Q: An arginine juts from a helix of the target, a PhnA protein from unclassified Deltaproteobacteria, with acidic residues nearby. What faces it?

A: An antibody Fv, with VH and VL each numbered sequentially. All structures and effects on binding here come from prediction, not laboratory measurement.

Target: MARGLDRHRERLEALSLLGKNLTRRAGAKCELCEGTVGKVAALEIPPLPEEPEIERCALLCESCHRVVDGGRLSPDDLRFLETSAWSDLPVVQVMSVRLLRRLAEDSVHWASSLLDSLYLSPEVEEWLKAK

Starting design: VH: EVQLVQSGAEVKKPGASVKVSCKASGYTFTSYSMYWVRQAPGQGLEWIGEIFTLVGIANFNEKFKSRATLTVDTSTSTAYLELSSLRSEDTAVYYCARPGPETYWGQGTLVTVSS VL: DIQMTQSPSSLSASVGDRVTITCKASQNVGNLLAWFQQKPGKAPKGLIRSGSTLQSGVPSRFSGSGSGTDFTLTISSLQPEDFATYYCQQIRYSPYTFGQGTKVEIK

Computed backbone of the complex, before any changes:
Amino acid sequence: MARGLDRHRERLEALSLLGKNLTRRAGAKCELCEGTVGKVAALEIPPLPEEPEIERCALLCESCHRVVDGGRLSPDDLRFLETSAWSDLPVVQVMSVRLLRRLAEDSVHWASSLLDSLYLSPEVEEWLKAK
Amino acid sequence: EVQLVQSGAEVKKPGASVKVSCKASGYTFTSYSMYWVRQAPGQGLEWIGEIFTLVGIANFNEKFKSRATLTVDTSTSTAYLELSSLRSEDTAVYYCARPGPETYWGQGTLVTVSS
Amino acid sequence: DIQMTQSPSSLSASVGDRVTITCKASQNVGNLLAWFQQKPGKAPKGLIRSGSTLQSGVPSRFSGSGSGTDFTLTISSLQPEDFATYYCQQIRYSPYTFGQGTKVEIK
């Protein structure tokens, strides 16, 4: 706990070093909506590992970043989850399932239906259980 | 330019089946679901169901669930509605529609069921 | 099933009139309501999504308002090309039900 500022700075530097590789993996698109308009930025998807890992990061546009961080959901704007929920990237599937669960809590039927159809690997299930 | 182009009109006898196609272009077919809606002559619009085009999983209005089948062929970007055990009250124009930020509709397919 | 009741069922109005169509849902649908325009012999055309968001290419004289159970489509200055039937649709609960339609005739 006494290492907060130094650890924070080190983490930001490590994240910065991942950015080029992350942009290449993402094809310079948002990894949730696949949009190319506007700026994209890296986000670590909780729970955070000891050191930043590219497998636990996603490249997101501003609007997707906002909803992933708990911003209000607009169900009509989130239909891209029909595709992203089936991603081969565990981080993308985790983000998608978290958003779908929030939509289902709000009684959005297509989200509940999609959730019922998903197969989740043990890796993704373990990720979703962690806080 | 999103386009949904449907198959031509059909005339069927009661008890038969019909299969309507909806070919999509101008967008990534597997990124959006496809709705099916019908409109009987002089009547309003009735939602039949939707299909998640990436995985081929469908949800139905319970009214149609026992008689309707929704499928896709992703290689041709085409969605299909099959309705079996046709009755005269199934006479309608059948539409495909793609939901999302913008909604796009096919031109409609008239299915006439008469003896 | 959610019942969507539109009022009026039909109306006649003159070019330039302000037209208001209402849609009442039997249960709270949030803002998950769309409005469509349909001309005779044509497929429906999307006007409004999410209760109030104007779809691309739709003239600004069209607007939508409301949330929950009570929704309104307004045409601020009716034009000759606005002769059509208008439908609301809720998309919160399956089946995604439509209102019965409102026919707008221009005098």

Q: With that design as the reference, what does VH Glu50 to Trp do in CDR-H2?

A: The variant is predicted to bind more weakly. Glu50 forms a salt bridge with target Arg79, which a bulky, neutral indole cannot replace. No reliable pose emerges, so the new contacts are unknown.

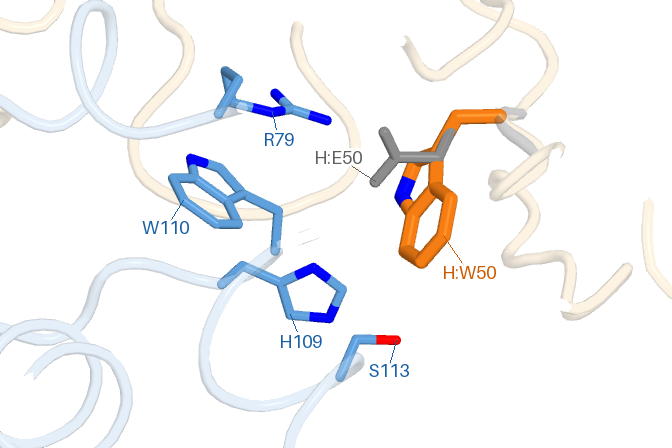
VH Glu50 to Trp overlaid on the reference pose near Arg79 and Trp110, with the old side chain gray, the new orange and target residues blue. The close-ups each come from a single predicted structure, whose polar contacts are dashed; a bond that most other predictions lack is treated as absent in the text.

Q: And VL Tyr96 to Lys, in CDR-L3?

A: Predicted affinity is lower. Tyr96 grazes target His109 and Trp110. The variant's pose is uncertain, but a charged amine may suit these rings poorly.

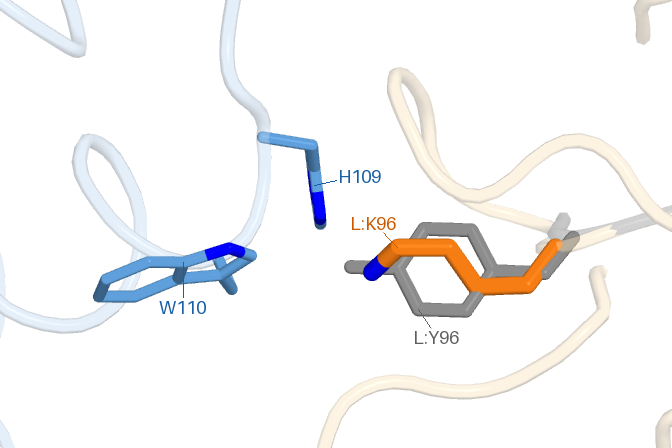
VL Tyr96 to Lys overlaid on the reference pose near His109 and Trp110.

Q: What about VH Leu54 to Asp with VL Arg49 to Ile and Tyr93 to Phe?

A: Together they lower predicted affinity. Leu54 in CDR-H2 rests against target Thr83 and Trp86, framework Arg49 pairs with Asp77, and Tyr93 in CDR-L3 meets Ser107. Lost packing or lost charge pairing could matter, but the pose is unresolved and no mutation can be singled out.

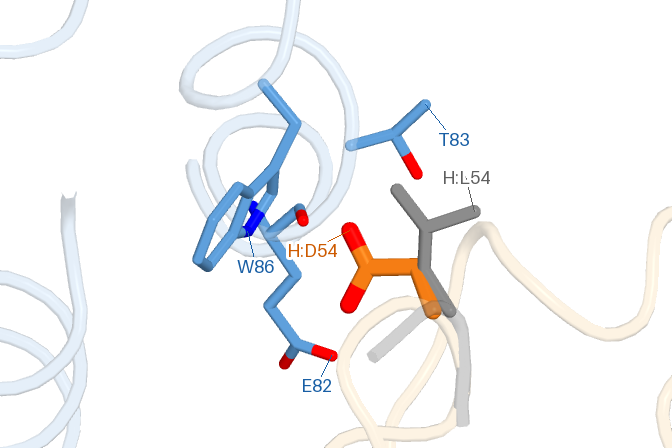
VH Leu54 to Asp overlaid on the reference pose near Thr83 and Trp86.

Q: How does VH Pro101 to Leu fare in CDR-H3?

A: It is expected to bind more weakly, with no dependable pose. Pro101 only brushes target Asp76 and Asp77, so contacts explain little; proline may help shape the loop.

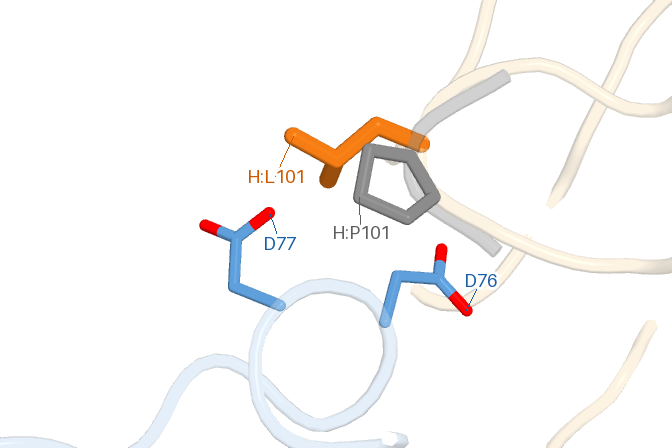
VH Pro101 to Leu overlaid on the reference pose near Asp76 and Asp77.

Q: And VH Ser33 to Thr, in CDR-H1?

A: Predicted affinity drops. Ser33 hydrogen-bonds to target Arg79 and, through its backbone, Glu82. Threonine keeps a hydroxyl, but its methyl may crowd these partners, though the placement is uncertain.

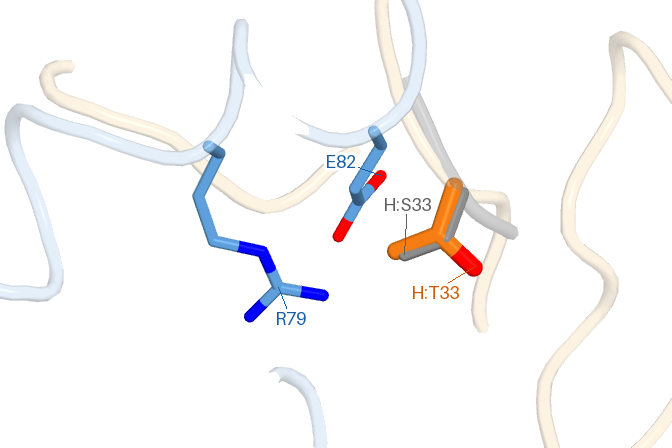
VH Ser33 to Thr beside Arg79 and Glu82.

Q: What happens with VH Gly100 to Asp, in CDR-H3?

A: Weaker binding is predicted. Gly100 lightly touches target Asp76 and Arg79. Aspartate might pair with the arginine, but no convincing pose appears; repulsion from Asp76 is one possible reason.

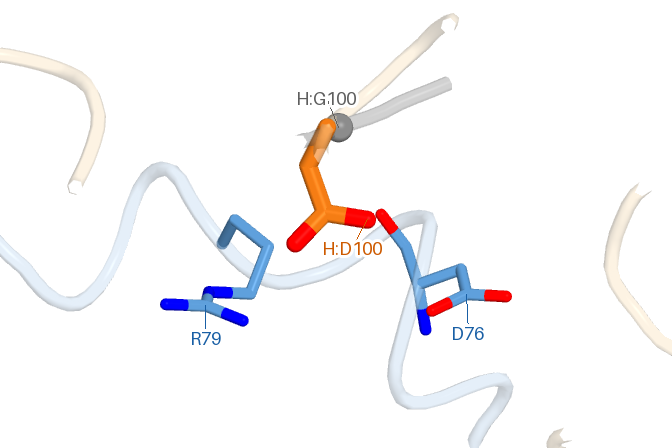
VH Gly100 to Asp overlaid on the reference pose near Asp76 and Arg79.

Q: And VL Leu32 to Val, in CDR-L1?

A: This variant is predicted to bind more weakly. Leu32 lies against target Pro75. With valine's contacts unresolved, the cause is unclear.

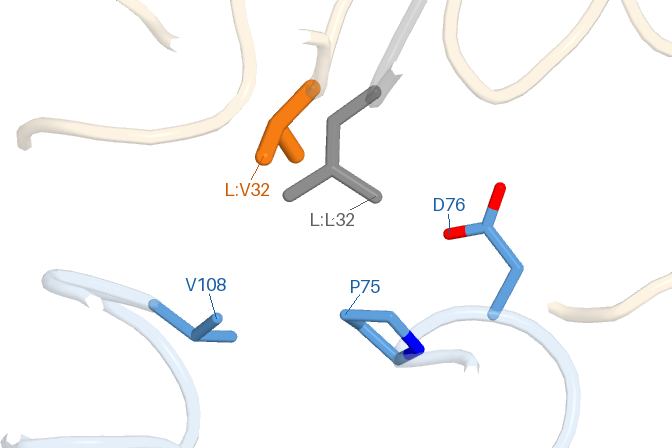
VL Leu32 to Val beside Pro75, Asp76 and Val108.

Q: What about VH Phe52 to Met and Leu54 to Asn, plus VL Ser94 to Asp?

A: The combination has lower predicted affinity and no trustworthy pose. Phe52 in CDR-H2 nestles among target Glu82, Trp110, Ser113 and Leu114, Leu54 covers Trp86, and Ser94 in CDR-L3 meets His109. Losing nonpolar packing is a plausible cause, but the effects cannot be separated.

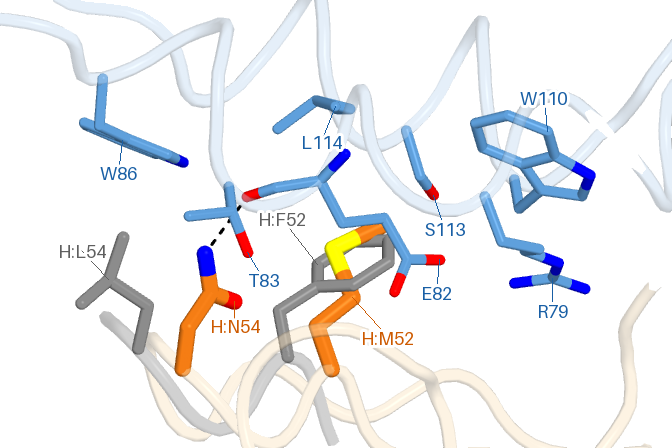
VH Phe52 to Met and Leu54 to Asn near Trp86, Trp110 and Leu114.

Q: How does VL Arg92 to Gln do in CDR-L3?

A: Predicted affinity falls. Arg92 forms a salt bridge with target Asp106, hydrogen-bonds to the backbones of Asp106 and His109, and touches Ser107. Glutamine lacks the charge, but the unreliable pose leaves that explanation tentative.

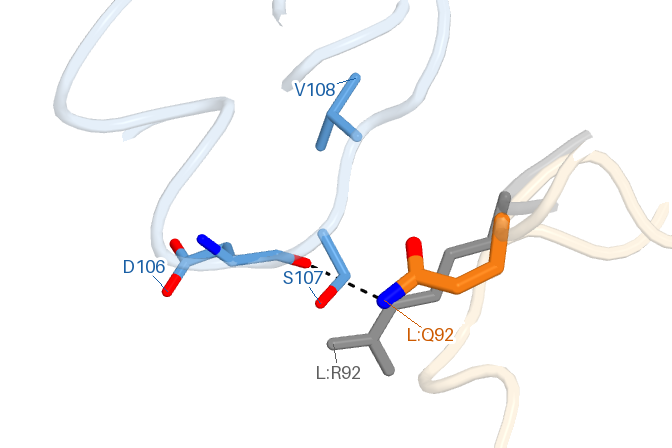
VL Arg92 to Gln beside Asp106 and Ser107.

Q: And its neighbor, VL Tyr93 to His?

A: It is modelled as binding more weakly. Tyr93 leans on target Ser107, which a smaller, more polar ring may cover less well. The new pose is uncertain.

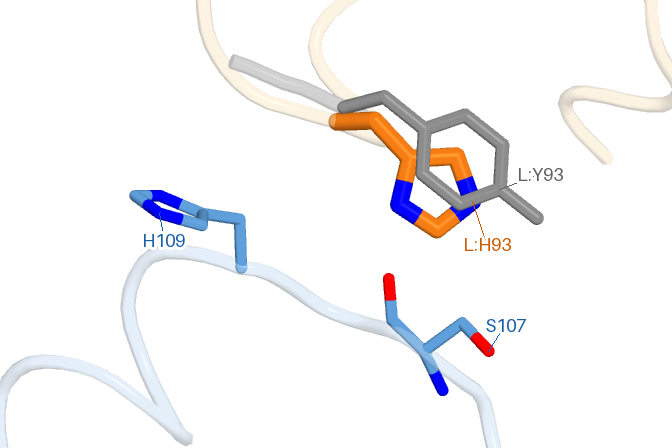
VL Tyr93 to His overlaid on the reference pose near Ser107 and His109.

Q: What does VL Ser94 to Asn do?

A: It is predicted to bind more tightly and becomes the reference. Both side chains sit against target His109, so the contacts do not explain the gain; the larger amide may fit the ring better.

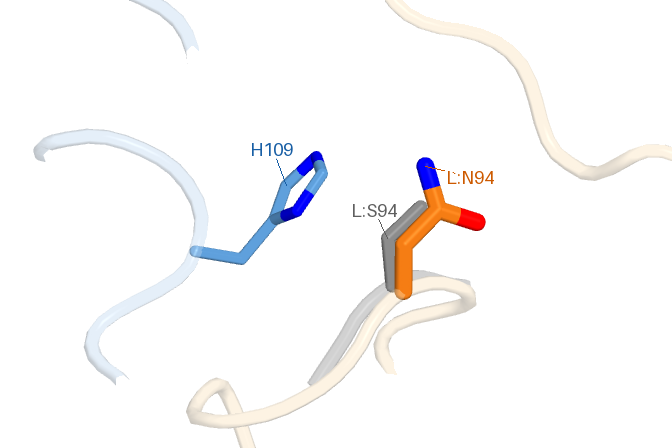
VL Ser94 to Asn beside His109.

Q: What about VH Ser31 to Asp, Ser33 to Asp and Leu54 to Tyr?

A: Predicted affinity is much lower. Ser31 in CDR-H1 skims target Arg79, Phe80, Glu82 and Thr83, Ser33 bonds to Arg79 and Glu82, and Leu54 meets Trp86. The new carboxylates may repel Glu82, or tyrosine may be too large. No firm pose or individual cause emerges.

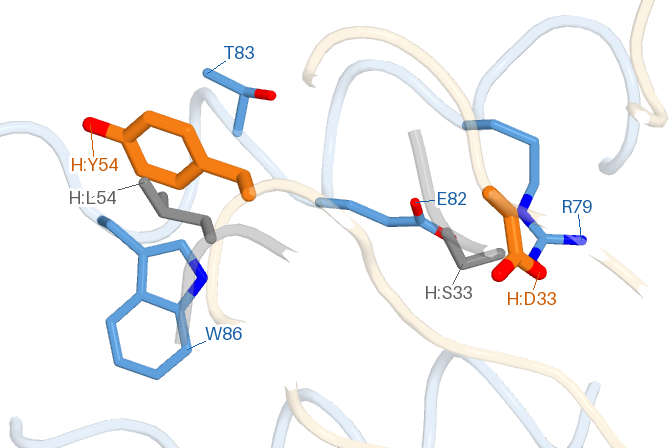
VH Leu54 to Tyr and Ser33 to Asp near Arg79, Glu82 and Trp86.

Q: And VH Tyr32 to Ile, in CDR-H1?

A: This variant is predicted to bind much more tightly and is the new reference. Tyrosine only grazes target Glu82, whereas isoleucine packs against Arg79. VH Ser33 gains a hydrogen bond to Glu82, and VH Tyr35 gains one to Arg79. The compact side chain probably lets the loop settle around the arginine.

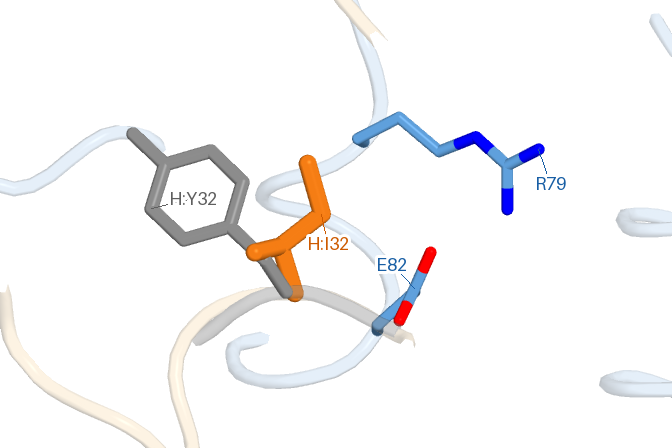
VH Tyr32 to Ile beside Arg79 and Glu82.

Q: What does VL Arg92 to Gln do in this background?

A: Predicted affinity is essentially unchanged, and the reference stays. Glutamine loses the salt bridge to target Asp106 but keeps the bonds to the Asp106 and His109 backbones and the Ser107 contact. The charge seems dispensable here, perhaps because the interface is now better supported elsewhere.

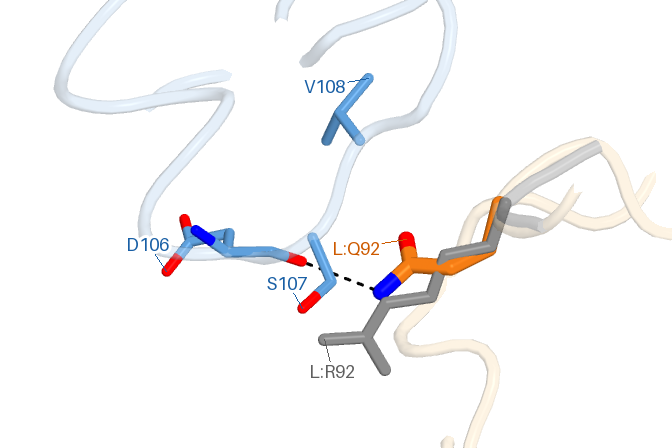
VL Arg92 to Gln beside Asp106, Ser107 and Val108.

Q: And VH Leu54 to Ala?

A: Binding is predicted to be weaker. Leucine's packing against target Thr83 and Trp86 gives way to a faint touch on Glu82, and VH Ser33 loses a hydrogen bond to Glu82. Alanine seems too short to cover the tryptophan.

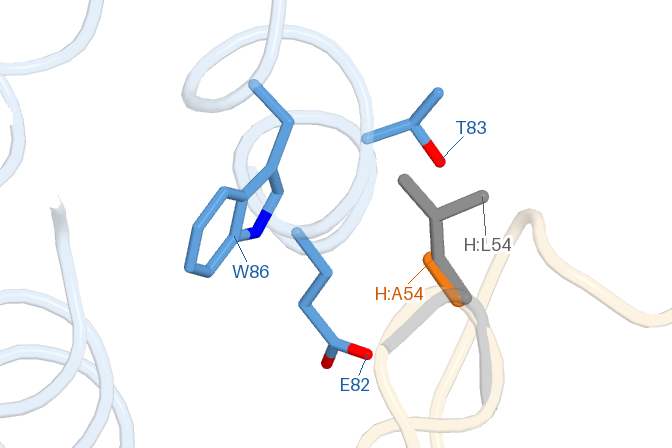
VH Leu54 to Ala beside Glu82, Thr83 and Trp86.

Q: What about VH Gly100 to Ala with VL Leu32 to Thr and Ile91 to Ser?

A: Predicted affinity is higher, and all three enter the reference. Ala100 packs against target Arg79, which glycine only brushes. Thr32 keeps the Pro75 contact, while Ser91 in CDR-L3 still grazes Asp76 and now also Trp110. Packing is lost between VH Ile57 and target Ser117, and between VL Arg92 and target Ser107. Alanine's methyl may help, but its share is not isolated.

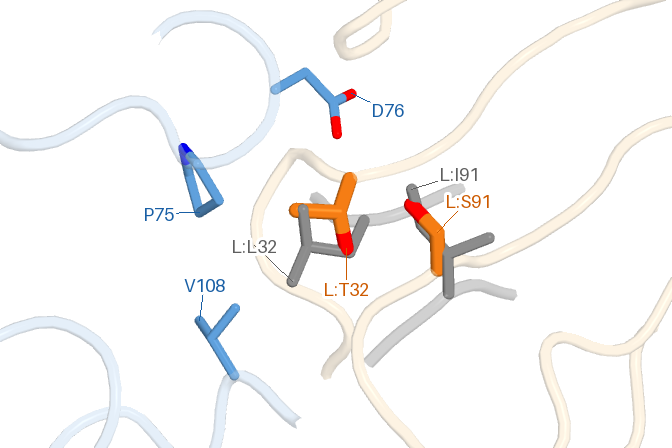
VL Leu32 to Thr and Ile91 to Ser near Pro75 and Asp76.

Q: And VH Ile32 to Tyr, Ile57 to Val and Ala100 to Gly?

A: The variant is predicted to bind much more weakly. Both reversions give up packing against target Arg79, and the hydrogen bonds gained by VH Ser33 and Tyr35 disappear. Val57 in CDR-H2 sits closer against target Ser117, without compensating. This fits the earlier result for Ile32 alone, though these mutations act together.

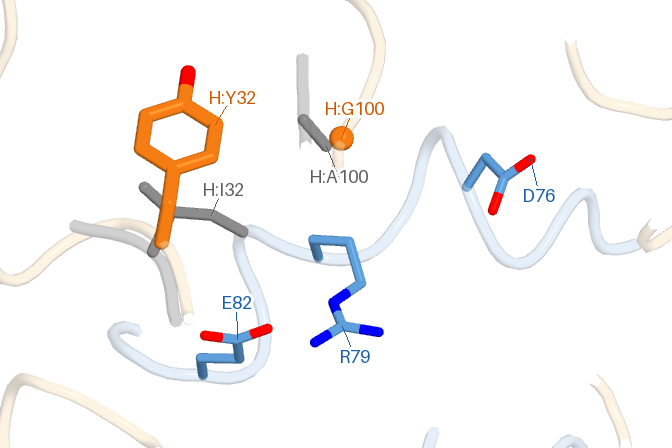
VH Ala100 to Gly and Ile32 to Tyr near Asp76, Arg79 and Glu82.

Q: Which design comes out best?

A: The one carrying VH Tyr32 to Ile and Gly100 to Ala, with VL Leu32 to Thr, Ile91 to Ser and Ser94 to Asn. Its pose is confident, and it is predicted to bind much more tightly than the start.

Final design: VH: EVQLVQSGAEVKKPGASVKVSCKASGYTFTSISMYWVRQAPGQGLEWIGEIFTLVGIANFNEKFKSRATLTVDTSTSTAYLELSSLRSEDTAVYYCARPAPETYWGQGTLVTVSS VL: DIQMTQSPSSLSASVGDRVTITCKASQNVGNTLAWFQQKPGKAPKGLIRSGSTLQSGVPSRFSGSGSGTDFTLTISSLQPEDFATYYCQQSRYNPYTFGQGTKVEIK

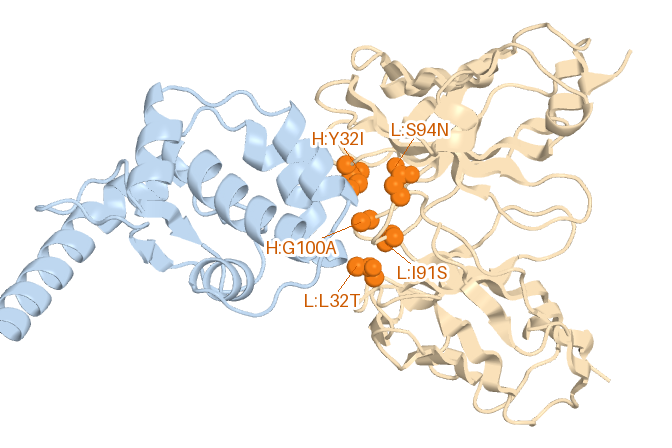
The final complex, with the target pale blue, the binder pale orange and mutated side chains as orange spheres.

Q: What does this target want from a binder?

A: The predictions favor enclosing target Arg79 with an acid at VH Glu50, hydroxyls at VH Ser33 and Tyr35, and compact nonpolar groups at VH Ile32 and probably Ala100. They also favor hydrophobic cover, with VH Phe52 on target Trp110 and Leu114, and VH Leu54 and Val55 on Trp86.

VL supplies a largely polar edge: Arg49 pairs with target Asp77, Ser50 bonds to Asp76, and Asn94 both packs against and bonds to His109 in the final model. At VL position 92, backbone bonding appears to matter more than charge once VH holds Arg79 well.

The predictions disfavor replacing VH Glu50 with a bulky ring, enlarging VH Ser33, shortening VH Leu54, keeping tyrosine at VH position 32, and placing acids near target Asp76 or Glu82.